User: What chemical problem does this site on ZapA, a Helicobacter cell division protein, pose for a 92-residue minibinder?
Target: MTDERLEIALNGKRYVISCKTLHNDVKSELQAVFTQELEPLALLKLYIAKAQEYALICQSLEHLYKSLEGLDSALGDSNVQISPL
Starting binder: SSKKKKKKIVKILKPIVEFTRKIQKIIRKQLLALLALLASARDKDEEAKERIKQKLIKKFIKINENMHELKEFIEIIEKIIEGLKKDIKDDD

Predicted structure:
Amino acid sequence: MTDERLEIALNGKRYVISCKTLHNDVKSELQAVFTQELEPLALLKLYIAKAQEYALICQSLEHLYKSLEGLDSALGDSNVQISPL
Amino acid sequence: SSKKKKKKIVKILKPIVEFTRKIQKIIRKQLLALLALLASARDKDEEAKERIKQKLIKKFIKINENMHELKEFIEIIEKIIEGLKKDIKDDD
């Protein structure tokens, strides 16, 4: 099993996190954010950024769901033809 | 028929999209818990603040993992839906 480790810094202390299935993009984001000492205001700004990202994802999901419903309606019942064998 | 194949694909996509709704709800709960942790750190001693910060790191990691997974699902499903829309237009 591959042992993925992330080293981060918070308030002058270093932490090691083991993330066996962490994707590279997620790992890079966490390293960029948590290798610096974080003040309480910086943590709040990070939270707000994540909440905004989540809201955009939610909008994408609603659009996706409506697109799927639209396809379902467009592909609705067709006339059934029965042919003798 | 081509229409019957497209309908079958839509039926397969529906439970996958419903699963993304479950991930969406998990992330919302995690964000609310994260905010509560941030608020709770204000007037604690240094040892309690350190424990809260360790919980914050773990919560951010989990939120990012779940958001990444959800973004991947959305991208894949969007490509499939766009392909189906193009095929319907080309059939006219």

Advisor: The site is long and mostly helical, with strands and loops near one end. Leucines and aromatic rings lie among charged groups, so the binder's two helices must cover greasy surface without stranding a charge. All structures here are computed, and so is every verdict on binding; none is measured.

User: What happens with the binder mutations Q24M and M67A?

Advisor: Predicted affinity decreases sharply. Q24 makes a backbone hydrogen bond to target Y54, and M67 lies against target K50, E53, Y54 and I57. The mutant cannot be placed reliably, so its contacts are unknown. The starting design remains the incumbent, the best so far.

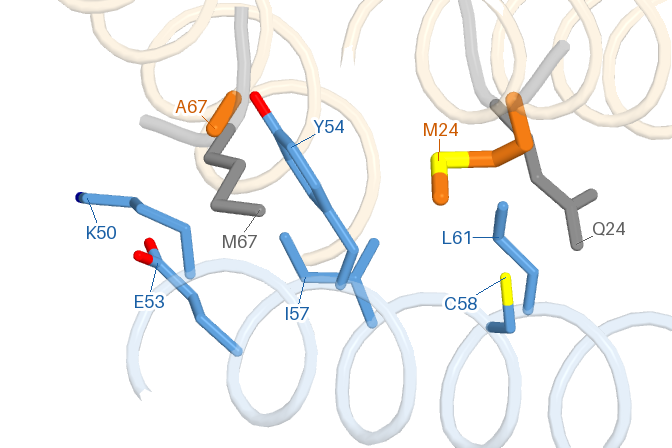
Q24M and M67A near target Y54 and I57, with old side chains gray, new ones orange and target residues blue. In every panel, a dashed line is a polar contact in that particular model; the text follows the consensus of the predictions, so the two can differ.

User: What about L34F, L35E and K53F?

Advisor: The calculation favors this mutant, which becomes the incumbent. On the first helix, positions 34 and 35 still touch target Y47. On the second, F53 keeps target L10 and trades N11 for P40 and L43. A ring plausibly suits that nonpolar patch better than lysine, though no mutation is tested alone.

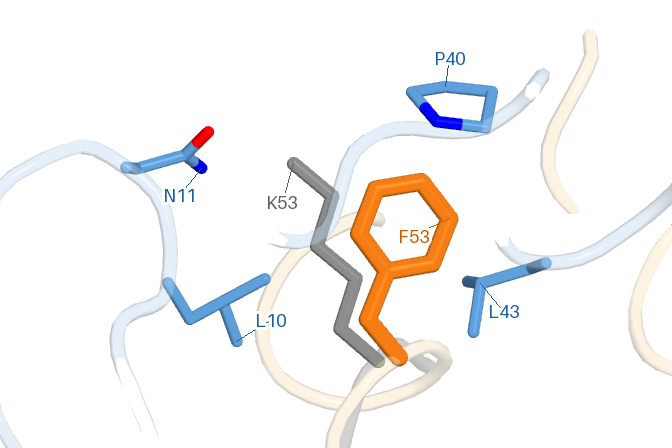
K53F beside target L10, N11, P40 and L43.

User: And E35D, E46Y and E50K?

Advisor: Predicted affinity decreases. Position 35 stays on target Y47, and 46 only grazes target N11 either way. E50's hydrogen bond to target Y15 gives way to a lysine near target K13, so repulsion may contribute.

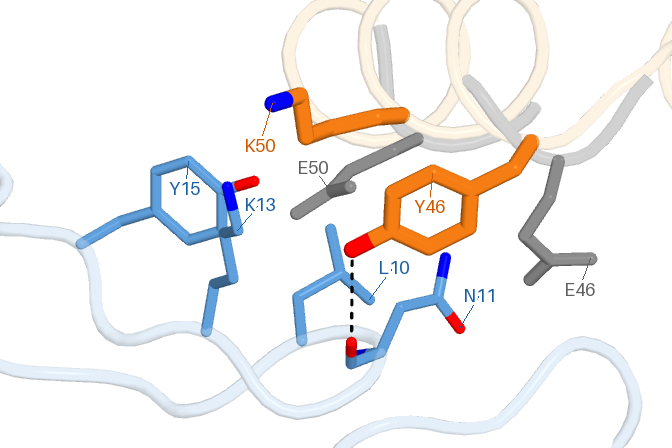
E50K and E46Y near target N11, K13 and Y15.

User: How do L13I, F60Y and E65I fare?

Advisor: The prediction is essentially unchanged, so the incumbent stays. Position 13 moves from target L68 to Y65, and 65 remains on target L22. Y60 keeps phenylalanine's contacts with target L30, L46 and K50, reaches further hydrophobic residues and hydrogen-bonds to target E29, with no net gain for the mutant.

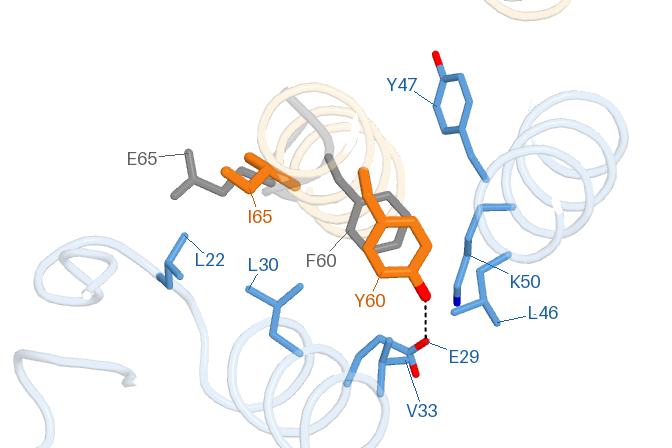
F60Y and E65I with target L22, E29, L30 and L46.

User: What if F60Y comes with M67T?

Advisor: The calculation again finds little difference. Y60 covers the same target residues as F60, while the shorter T67 loses target E53 and Y54 but retains I57. Methionine's full reach seems dispensable here.

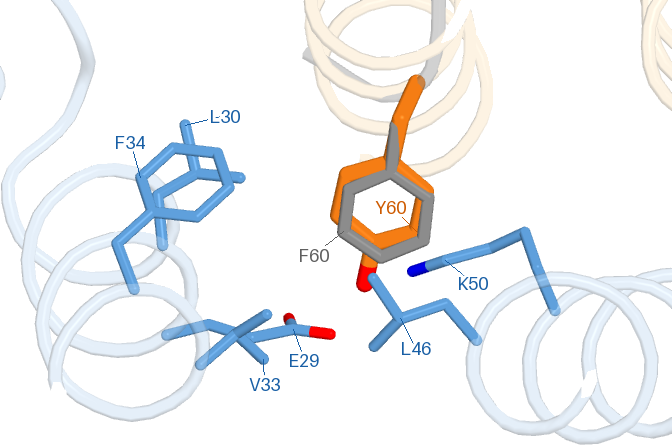
F60Y among target L30, L46 and K50.

User: What do R21Y and F60V do?

Advisor: They are disfavored by the calculation. Y21 adds target L61 to arginine's contact with Y65, but V60 loses target L30 and K50, keeping only L46. Valine probably underfills the space the ring occupies.

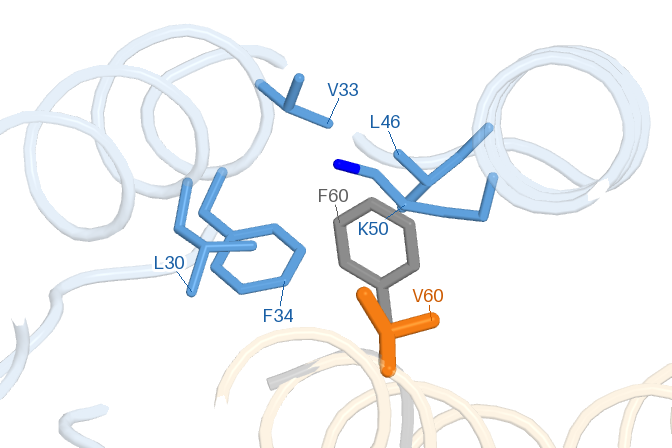
F60V with target L30, L46 and K50.

User: How about Q24W, R28W and I57V?

Advisor: Predicted affinity decreases steeply. W24 still touches target Y54, but gives up the hydrogen bond and target C58 and L61 while picking up A55. W28 finds no lasting partner, whereas arginine rests on Y54. V57 keeps target I8, I17 and F34 but loses target L38. Any of these could contribute.

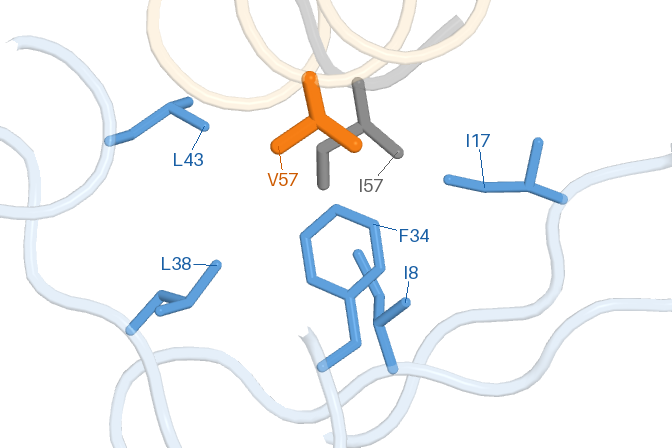
I57V beside target I8, I17, F34 and L38.

User: What comes of K14L, L31Q and N64T?

Advisor: Predicted affinity holds roughly level, and the incumbent stands. L14 forfeits the salt bridge to target D72, and T64 the hydrogen bond to target K50. Q31 leaves K50 but makes a backbone hydrogen bond to target Y47. Gains and losses may offset each other.

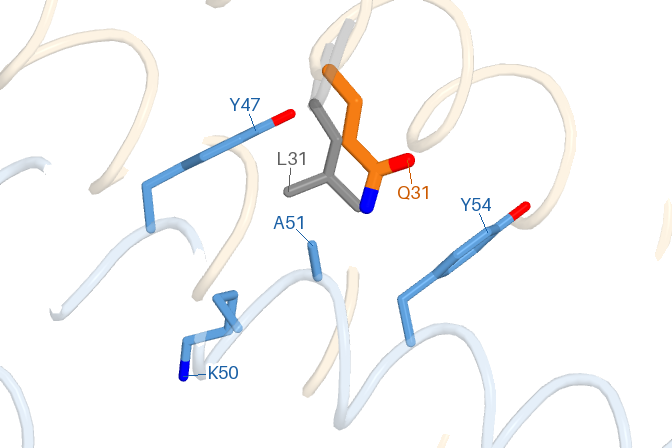
L31Q near target Y47, K50 and Y54.

User: And L31Q with V10M?

Advisor: Predicted affinity increases, making this the incumbent. The binder shifts: position 10 moves from target L71 and D72 to Y65, L68 and E69, while 31 exchanges target K50 and Y54 for I48, keeping Y47. Binder K6 gains a hydrogen bond to the backbone of target L68. Methionine's flexible, nonpolar chain may suit this arrangement, but the gain belongs to the pair.

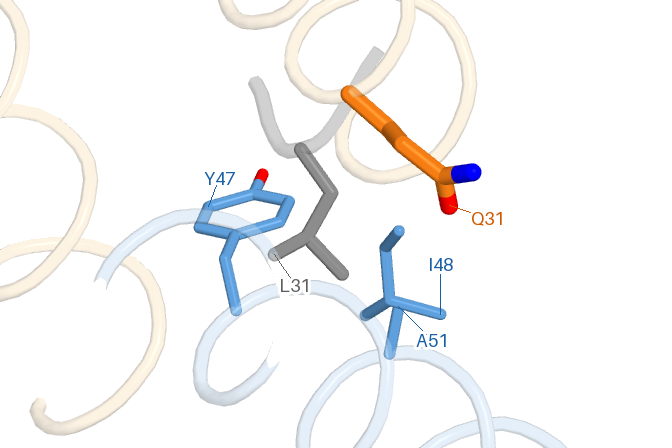
L31Q near target Y47, I48 and A51, with the old binder laid onto the new pose.

User: What about Q31E and L70R?

Advisor: The calculation disfavors them. E31 still meets target Y47 and I48, and R70 still meets target Y54 and I57. Both put charge against largely nonpolar surface, a likely desolvation cost. Binder K6 also loses its hydrogen bond.

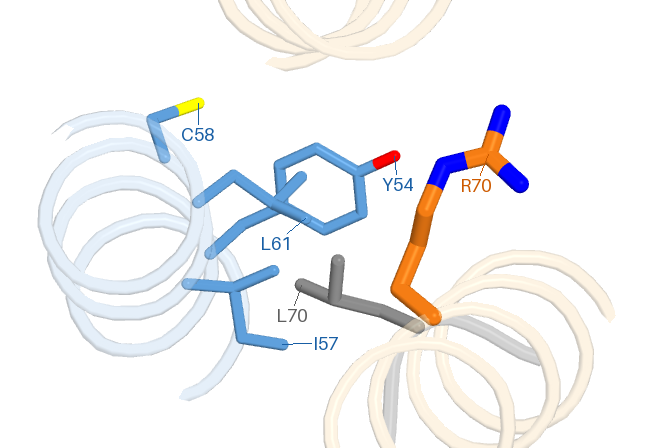
L70R beside target Y54 and I57.

User: How do Q24L and M67Y compare?

Advisor: They leave predicted affinity about even and are not kept. L24 touches target Y54 and A55, as glutamine now does. Y67 adds target K50 and I57 to E53 and Y54, but broader coverage brings no overall benefit.

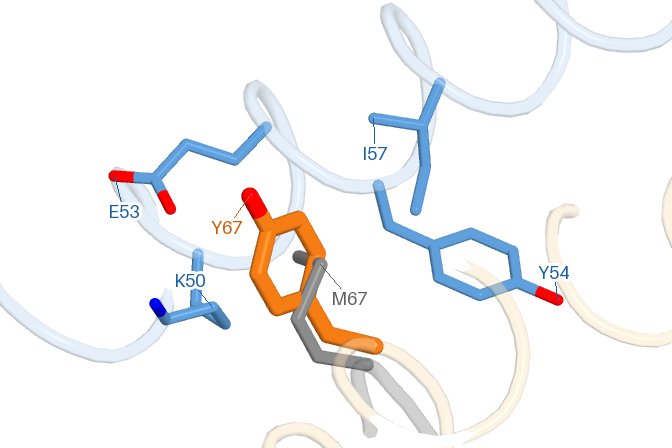
M67Y with target K50, E53, Y54 and I57.

User: And L56Q with E78N?

Advisor: This pair is strongly disfavored by the calculation. L56 only brushes target P40 and L43, and Q56 only brushes L43 and Y47. N78 sits closer against target L64 than glutamate does. Binder K6 and I27 lose hydrogen bonds, but the local contacts do not explain so large a drop.

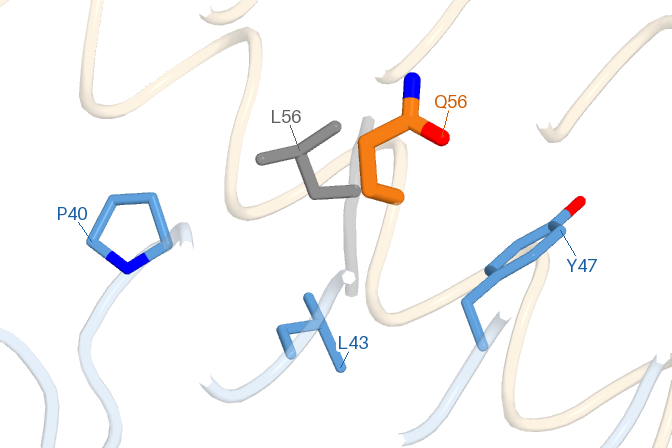
L56Q near target P40, L43 and Y47.

User: What follows from Q31V and F60L?

Advisor: Predicted affinity decreases. V31 preserves the contacts with target Y47 and I48. L60 keeps target L46 and Y47 but loses L30, V33, F34 and L43. Together with the valine result at 60, this suggests that hydrophobicity without a ring's size is insufficient there.

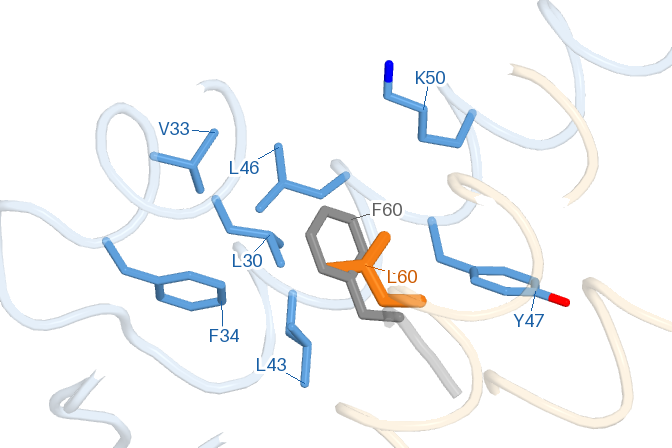
F60L among target L30, V33, F34, L43, L46 and Y47.

User: What about E46D and E50A?

Advisor: The calculation disfavors this mutant heavily and finds no dependable binding arrangement. In the incumbent, both glutamates only skim target K13, and E50 also skims Y15. Such light contacts do not explain the loss, although both mutants that remove the acid at 50 fare worse.

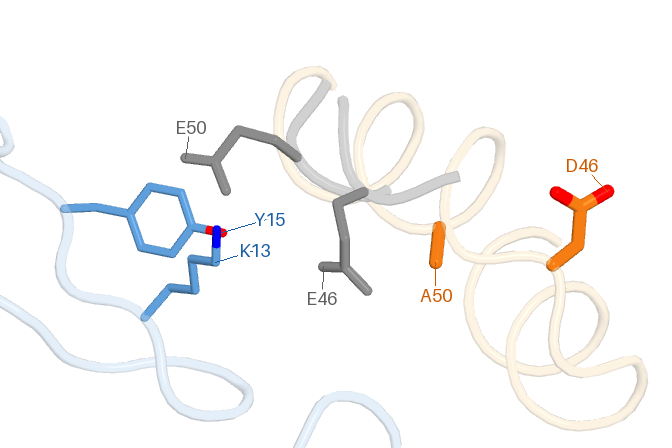
E46D and E50A near target K13 and Y15, with the mutant laid onto the earlier design's pose.

User: How do I63F and H68W fare?

Advisor: Predicted affinity decreases greatly. F63 keeps target Y47 and A51 but loses K50. W68 touches target D25 and V26, without histidine's hydrogen bonds to target H23 and D25. Lost polar pairing and added bulk are both plausible causes.

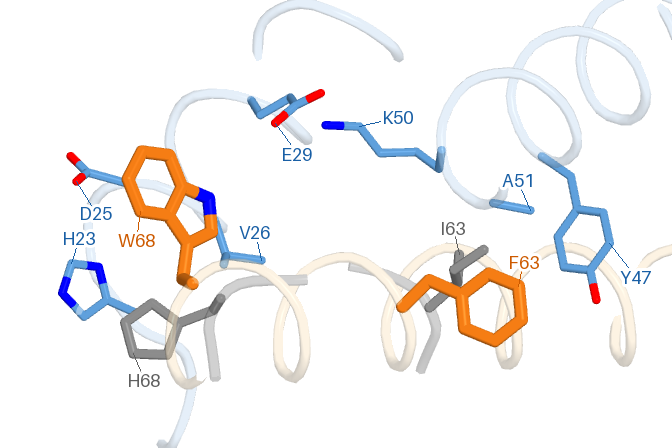
H68W and I63F with target H23, D25, V26, Y47 and A51.

User: And Q24N with L84I?

Advisor: The calculation is nearly indifferent, so the incumbent stays. N24 adds target C58 to Y54 and A55, I84 remains on target L68, and binder K6 loses its salt bridge to target D72.

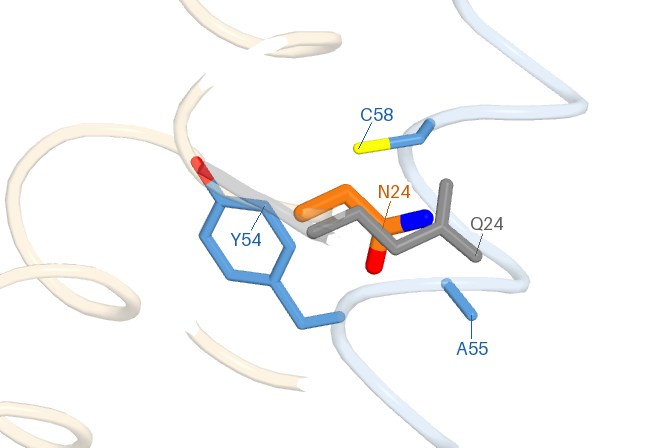
Q24N beside target Y54, A55 and C58.

User: Which design is best overall, and what does this target want?

Advisor: The best carries V10M, L31Q, L34F, L35E and K53F. It is favored far above the start, with a confidently predicted interface.
Final binder: SSKKKKKKIMKILKPIVEFTRKIQKIIRKQQLAFEALLASARDKDEEAKERIFQKLIKKFIKINENMHELKEFIEIIEKIIEGLKKDIKDDD

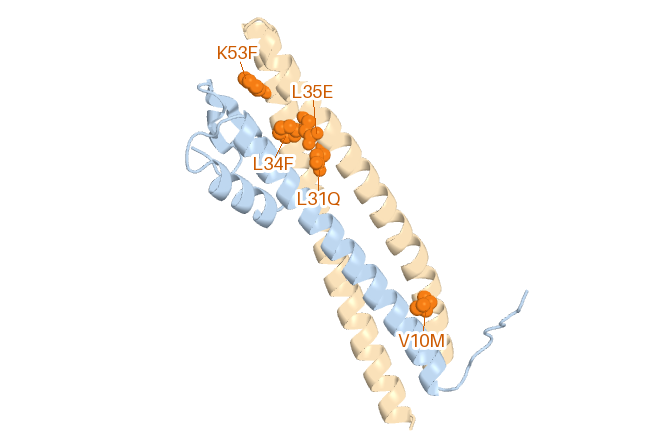
The whole final complex, with the target pale blue, the binder pale orange and side chains that differ from the start as orange spheres.

The predictions favor a long nonpolar seam, though grouped mutations make each position's role an inference. On the binder's first helix, M10 covers target Y65 and L68, while I27, uncharged Q31 and F34 gather around target Y47. On the second, F53 meets target L10 and P40, I57 lies on the target's strands, and position 60 wants an aromatic ring, phenylalanine or tyrosine, between target L30 and L46.

Around that seam, the predictions favor keeping an acid at 50 near target K13, histidine at 68 for target H23 and D25, and the incumbent's L56 and E78. Positions 24 and 67 accept some substitutions but not every combination. The calculation argues against smaller aliphatic residues at 60, lysine at 50, charges at 31 and 70 together, and bulky aromatics paired at 24 and 28 or at 63 and 68.